User: What is the target, and where does the binder sit on it?

Target sequence: MTNTSELEVAIVRAKKTKKEIAKHLGISPMGLYKKINNDTEFKASEISKLVTLLNIEPEERELIFFSQNSDFKSHNTQRTKGA

Starting minibinder, 94 residues: SLKKQKELVEEMVQKAAEAAKKQGGAAKKMFEKSFDLILDQLEKMPNSMELLNVAYRRMKELEDQLPDDEEAEVDEEILAEAQAAIEEAVAKNQ

Here is the predicted structure of the unmutated complex.
Amino acid sequence: MTNTSELEVAIVRAKKTKKEIAKHLGISPMGLYKKINNDTEFKASEISKLVTLLNIEPEERELIFFSQNSDFKSHNTQRTKGA
Amino acid sequence: SLKKQKELVEEMVQKAAEAAKKQGGAAKKMFEKSFDLILDQLEKMPNSMELLNVAYRRMKELEDQLPDDEEAEVDEEILAEAQAAIEEAVAKNQ
Repeated sequence: MTNTSELEVAIVRAKKTKKEIAKHLGISPMGLYKKINNDTEFKASEISKLVTLLNIEPEERELIFFSQNSDFKSHNTQRTKGA
Repeated sequence: SLKKQKELVEEMVQKAAEAAKKQGGAAKKMFEKSFDLILDQLEKMPNSMELLNVAYRRMKELEDQLPDDEEAEVDEEILAEAQAAIEEAVAKNQ
């Protein structure tokens, strides 16, 4: 199950378009939207290509692609505010 | 306005749906190629991310109503007609 919000953050940070990503994966843009929205799953080979293309760090990869639950916050938003 | 842009998105989606119905045996494949055409238009517009999400959700709903694809190829003439119709809709809504 893919964390859609975290993947979108990674895409924006890498300054890649959905069209460029779809071309790199060898799938249609609608196919990419399906995978991003969890209507279909990313293949292992597609995850590997995304990690390389988007320069995804191992910790972020686990957050995006292997999260059980979407309760984790992104690194940019911090966990909770302190005082 | 965003309302006018969303109305344009719906018109583009309907043109894609018409192409898919005309295609028949590769209707879902035609629909996916039509989404590529819509993406090309919407990426140039303000609010592009919201409009693309609206387009995707609407097209996914319609795609689920299409028959499963058969062993047929996408008809390039039908796709070209869809492209022209989508581009015309955009031009009329400038």

Expert: The target is a lambda repressor-like DNA-binding domain from Bacillota. Its mostly helical site has a hydrophobic patch of Pro29, Met30 and Tyr33, bordered by Lys19, Lys34 and other polar residues. The binder meets it with its second and third helices. All structures and outcomes here come from a prediction model rather than measurement, and real binding may differ.

User: What happens with tyrosine in place of the binder's Leu39 and lysine in place of Met49?

Expert: This candidate is a better predicted binder and becomes the working design. Leu39, on helix 2, lies against the target's Lys19 and Pro29. Tyrosine contacts the target's Lys19 and Tyr33 and adds a hydrogen bond to the Lys19 backbone. Position 49 only grazes the target's Glu8 either way, so tyrosine seems the likelier contributor, though the mutations are not separated.

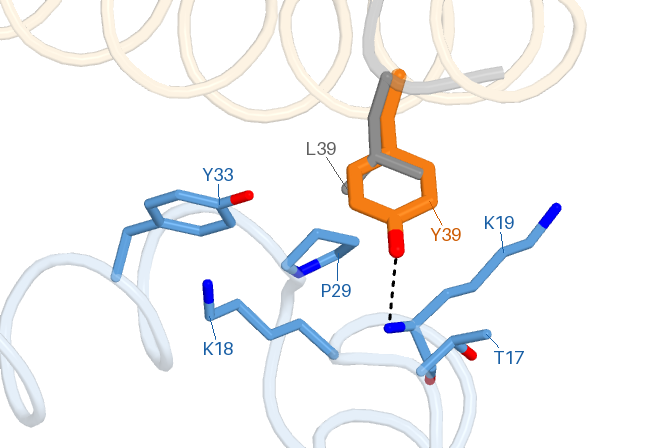
Tyrosine (orange) in place of Leu39 (gray), with the target's Lys19, Pro29 and Tyr33 in blue. These views use one predicted model apiece and draw its polar contacts as dashes; the text follows the consensus of the predictions, so the two can differ.

User: And tryptophan in place of Glu32, with aspartate in place of Tyr39?

Expert: That is a far poorer predicted binder, with no reliable placement on the target. In the working design, Glu32 on helix 2 touches the target's Met30 and forms a salt bridge with its Lys34. Tryptophan lacks that charge and aspartate lacks tyrosine's ring and reach, so either loss could matter.

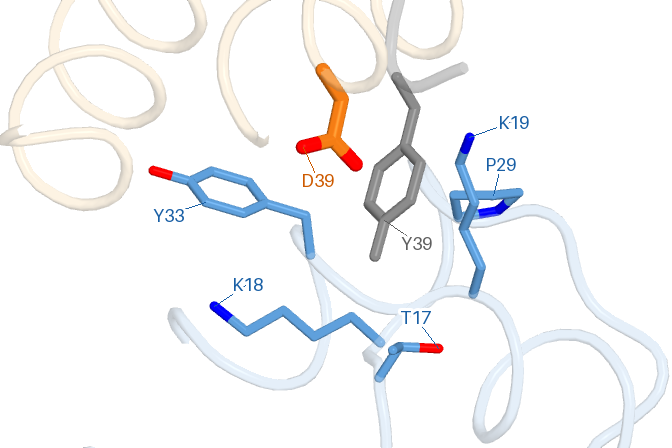
Aspartate in place of Tyr39, with the target's Lys19, Pro29 and Tyr33.

User: What about leucine in place of Glu43 and phenylalanine in place of Tyr56?

Expert: The pair makes a poorer predicted binder. On helix 3, phenylalanine preserves the ring's contacts with the target's Met30, Tyr33, Lys34 and Asn37, but has no hydroxyl to hydrogen-bond to the target's Asp39. Position 43 makes no lasting contact in either form, which suggests that the missing bond is the cost.

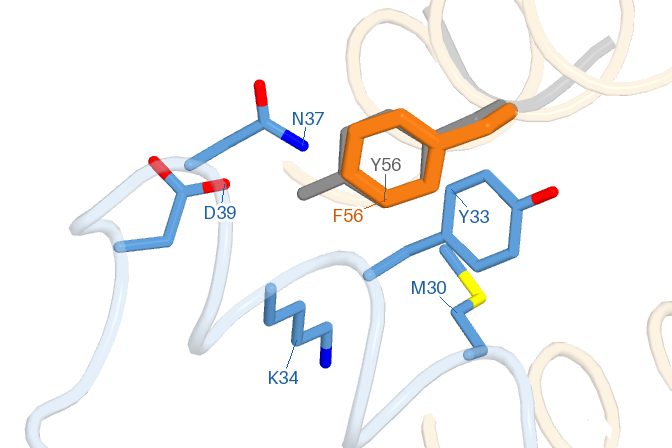
Phenylalanine in place of Tyr56, with the target's Tyr33, Lys34, Asn37 and Asp39.

User: Suppose there is asparagine in place of Asp36 and isoleucine in place of Leu52.

Expert: The result is a poorer predicted binder. Position 36, on helix 2, still meets the target's Pro29, and position 52, on helix 3, still meets its Tyr33, so the contacts do not explain it. Removing a negative charge near a lysine-rich site may hurt, as may putting a beta-branched side chain in a helix.

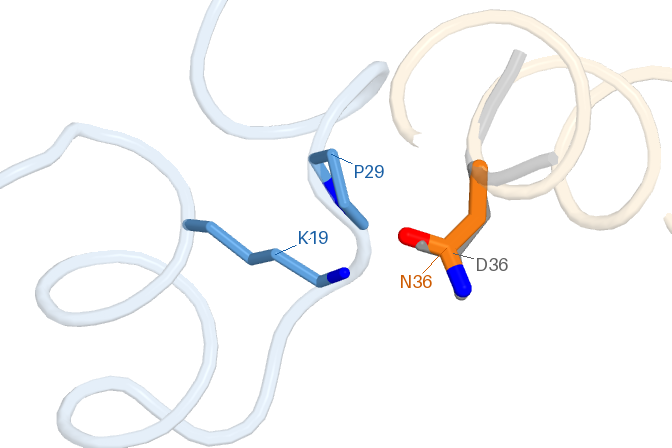
Asparagine in place of Asp36, with the target's Lys19 and Pro29.

User: How does glycine in place of Lys28 fare alongside alanine in place of Met59?

Expert: It is a much poorer predicted binder, and no dependable complex emerges. Lys28 sits near the like charge of the target's Lys34, and Met59 only brushes the target's Met30, so neither is an obvious anchor. Flexible glycine might loosen helix 2, or alanine might leave helix 3 less well supported.

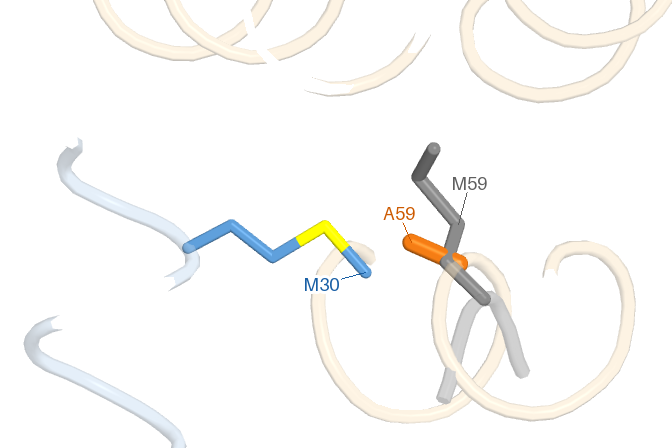
Alanine in place of Met59, with the target's Met30.

User: What of histidine in place of Asp36 and asparagine in place of Glu63?

Expert: A far poorer predicted binder results, its position on the target uncertain. Two acids disappear: Asp36, which rests on the target's Pro29, and Glu63 of helix 3, which touches the target's Met30 and pairs with its Lys34. Weaker charge complementarity is a plausible cause.

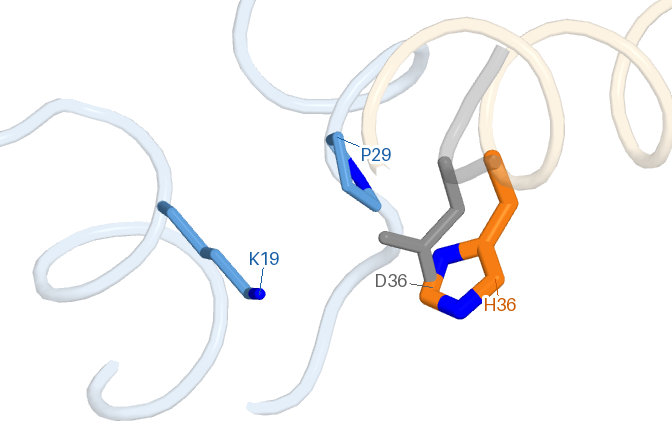
Histidine in place of Asp36, with the target's Lys19 and Pro29.

User: And glutamine in place of Asp36, with arginine in place of Glu63?

Expert: This too is a far poorer predicted binder, without a trustworthy arrangement. The same acids are gone, and arginine brings a positive charge to the position that pairs with the target's Lys34. That fits a need for negative charge, without showing which position matters more.

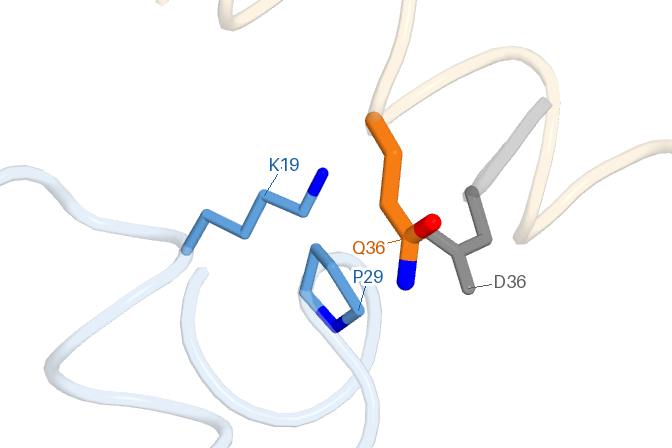
Glutamine in place of Asp36, with the target's Lys19 and Pro29.

User: What about glutamate in place of Asp36 and aspartate in place of Glu71?

Expert: The candidate is a better predicted binder, and both mutations join the working design. Glu36 keeps the contact with the target's Pro29, while position 71, in a loop, has no steady partner before or after. No new contact explains the gain, though the longer glutamate may carry its charge closer to the target's Lys19.

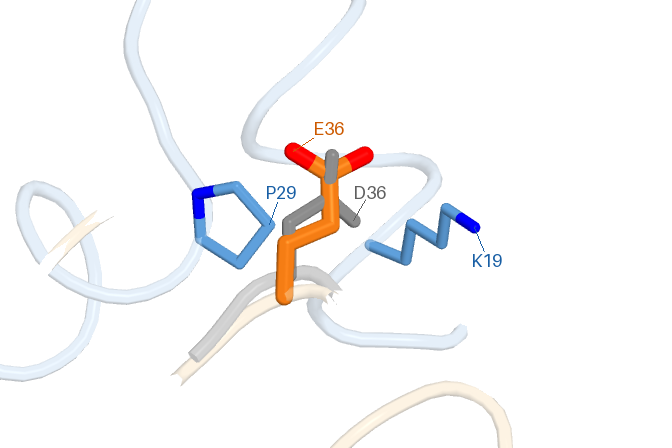
Glutamate in place of Asp36, with the target's Lys19 and Pro29.

User: What follows from glutamine in place of Lys3 and glycine in place of Leu52?

Expert: They give a much poorer predicted binder. Position 3, on helix 1, stays out of the interface. Leu52 lies against the target's Tyr33, which glycine hardly reaches, and glycine may also destabilize helix 3. The binder's Glu32 loses a hydrogen bond to the target's Ser28, and a new salt bridge from its Lys60 to the target's Asp39 apparently fails to compensate.

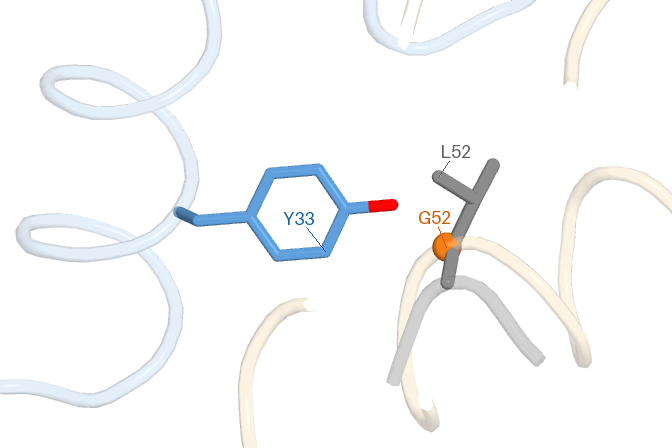
Glycine in place of Leu52, with the target's Tyr33.

User: How about tryptophan in place of Glu32, now with valine in place of Lys49?

Expert: It is a far poorer predicted binder that cannot be placed with confidence. Glu32 hydrogen-bonds to the target's Ser28, touches its Met30 and pairs with its Lys34, whereas Lys49 only skims the target's Glu8. Both candidates carrying Trp32 fare badly, suggesting that a bulky, neutral ring suits this polar edge poorly, though it never appears alone.

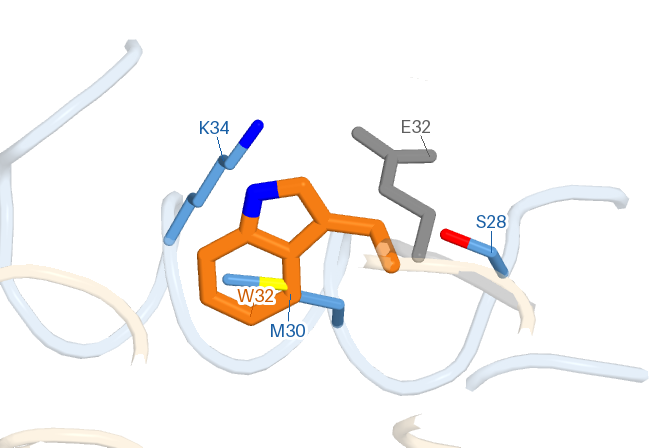
Tryptophan in place of Glu32, laid onto the earlier design's pose, with the target's Ser28, Met30 and Lys34.

User: And phenylalanine in place of Glu36, with glutamate in place of Asn53?

Expert: That combination is a much poorer predicted binder, with no convincing bound structure. Glu36 contacts the target's Pro29, while Asn53, on helix 3, lightly touches the target's Lys18 and Tyr33. A ring could in principle stack on proline, but the lost charge or added bulk may outweigh that. Glu53 may also contribute.

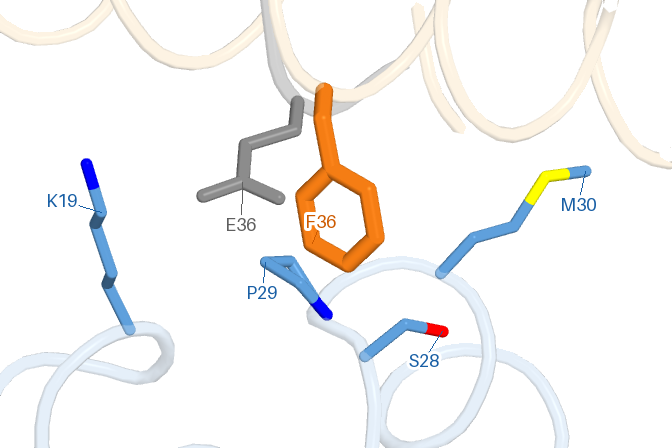
Phenylalanine in place of Glu36, laid onto the earlier design's pose, with the target's Lys19, Ser28, Pro29 and Met30.

User: What happens with isoleucine in place of Lys6 and leucine in place of Val54?

Expert: These make a better predicted binder, and the working design takes both. Neither position, on helices 1 and 3 respectively, steadily touches the target before or after, so the contacts offer no explanation. The effect may lie in the binder's own fold, since leucine favors helices more than valine does.

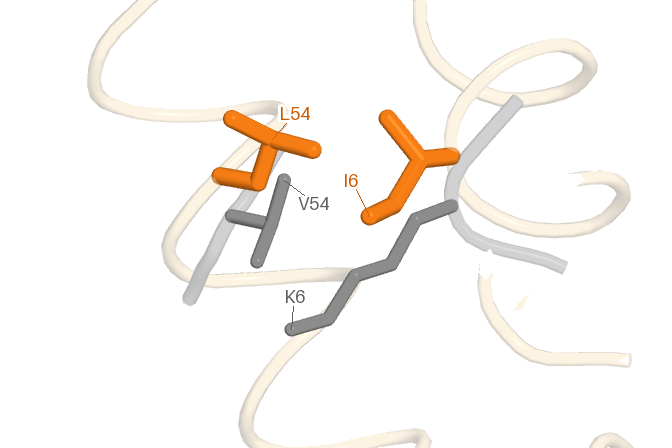
Isoleucine in place of Lys6 and leucine in place of Val54, with no target residue close enough to draw.

User: What about leucine in place of Tyr39 and aspartate in place of Asn53?

Expert: This is a poorer predicted binder. Tyr39 now hydrogen-bonds to the target's backbone at both Lys18 and Lys19. Leucine gives up those bonds and trades the target's Tyr33 for Pro29. The binder's Glu36 also loses the salt bridge it now makes with the target's Lys19, and Asp53 sits near the target's Glu8, where repulsion may add to the cost.

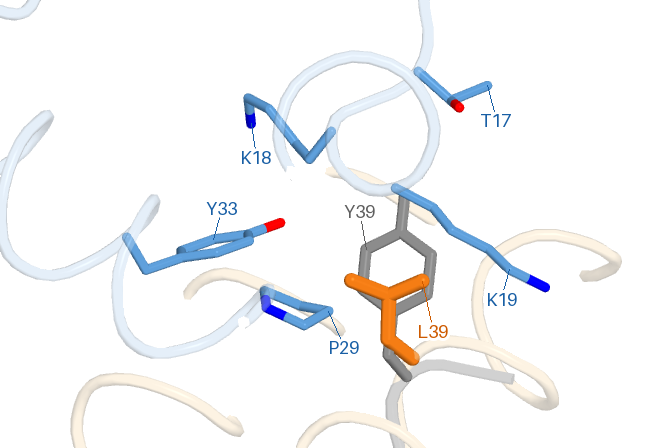
Leucine in place of Tyr39, with the target's Lys18, Lys19, Pro29 and Tyr33.

User: Suppose there is valine in place of Phe35 and threonine in place of Glu36.

Expert: The outcome is a far poorer predicted binder whose placement is unresolved. Phe35, on helix 2, covers the target's Pro29, Met30 and Tyr33, and valine is probably too small for that. Threonine cannot reproduce the salt bridge to the target's Lys19, and two adjacent beta-branched residues may weaken the helix.

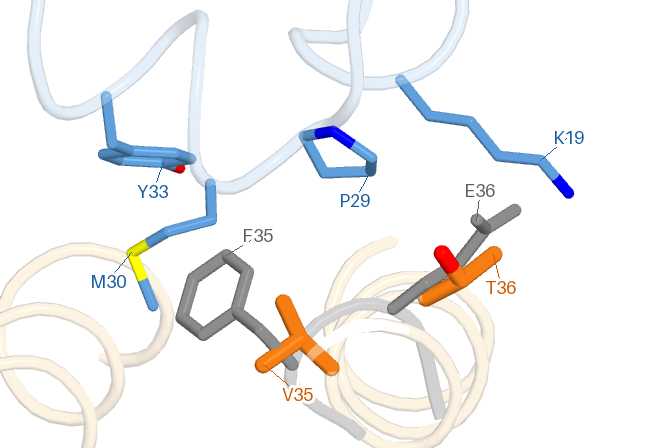
Valine in place of Phe35 and threonine in place of Glu36, with the target's Lys19, Pro29, Met30 and Tyr33.

User: And asparagine in place of Glu32, with aspartate in place of Tyr39?

Expert: Together they yield a much poorer predicted binder. Asn32 retains the contacts with the target's Ser28 and Met30 but loses the salt bridge to its Lys34. Aspartate loses tyrosine's backbone hydrogen bonds and scarcely reaches the target's Lys19 and Tyr33. Negative charge near a lysine seems no substitute for shape and reach.

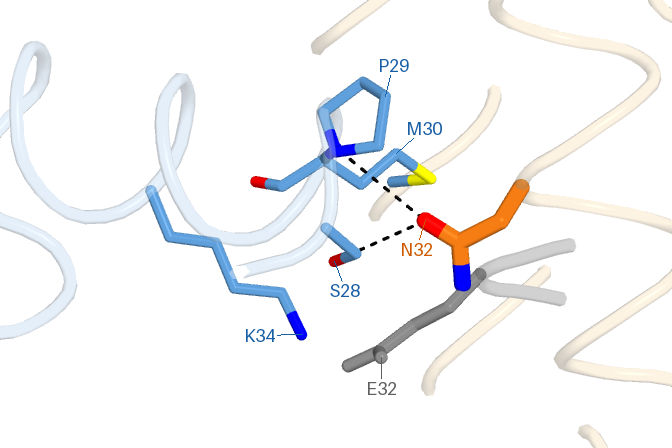
Asparagine in place of Glu32, with the target's Ser28, Met30 and Lys34.

User: How does isoleucine in place of Phe35 do with phenylalanine in place of Tyr39?

Expert: It is a far poorer predicted binder, and it shifts on the target. Of the three residues in the target's hydrophobic patch, Ile35 holds only Met30. Phe39 moves onto the target's Met30 and Tyr33, with no hydroxyl for the backbone bonds. New hydrogen bonds form elsewhere, but the binder's Glu36 loses its salt bridge. The original rings may jointly hold helix 2 in register.

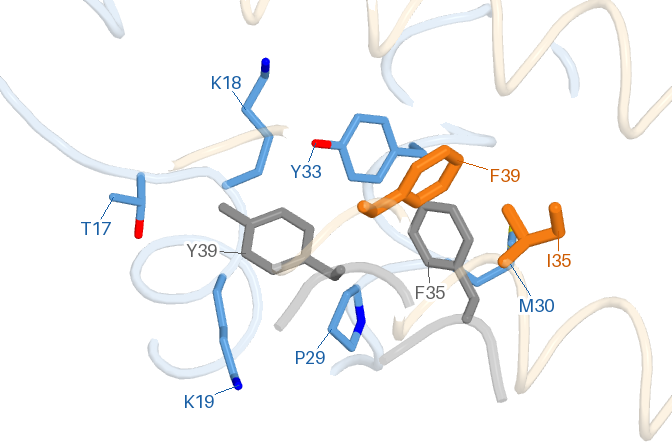
Phenylalanine in place of Tyr39 and isoleucine in place of Phe35, with the target's Lys19, Pro29, Met30 and Tyr33.

User: What about glycine in place of Leu52 and aspartate in place of Arg57?

Expert: This candidate is a much poorer predicted binder. Position 52 here only grazes the target's Tyr33 either way, and position 57 has no steady contact. The binder's Lys60 exchanges its packing against the target's Lys34 and Asp39 for a salbridge to the latter. These modest changes explain little, but both Gly52 candidates fare badly, consistent with a destabilized helix 3.

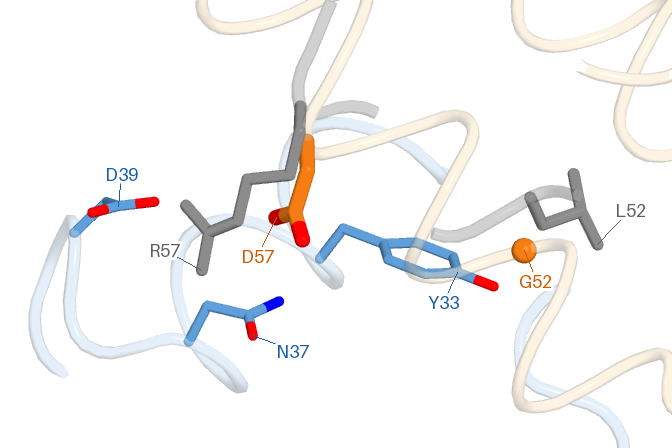
Glycine in place of Leu52 and aspartate in place of Arg57, with the target's Tyr33, Asn37 and Asp39.

User: Which design is best overall?

Expert: The working design, carrying Ile6, Glu36, Tyr39, Lys49, Leu54 and Asp71. It is a far better predicted binder than the start, with a confidently modelled interface.

Its sequence: SLKKQIELVEEMVQKAAEAAKKQGGAAKKMFEKSFELIYDQLEKMPNSKELLNLAYRRMKELEDQLPDDEDAEVDEEILAEAQAAIEEAVAKNQ

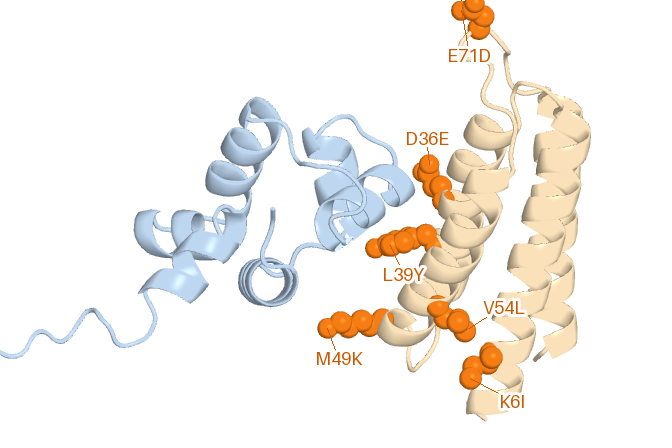
The whole final complex, with the target pale blue, the binder pale orange and side chains that differ from the start as orange spheres.

User: What does this target want from a binder?

Expert: The predictions favor three aromatic side chains on the binder. Phe35 covers the target's hydrophobic patch, Tyr39 hydrogen-bonds to the target's backbone at Lys18 and Lys19, and Tyr56 lies along the target from Met30 to Asn37 while bonding to its Asp39.

Around these, they favor acids: the binder's Glu32 and Glu63 for the target's Lys34, and its Glu36 and Asp40 for the target's Lys19. The binder's Lys60 adds packing against the target's Lys34 and Asp39.

They disfavor shrinking the rings, removing the tyrosine hydroxyls, neutralizing or reversing the acids at 32, 36 and 63, and putting glycine in the contacting helices. Because every candidate changes two residues, each single-position preference remains an inference.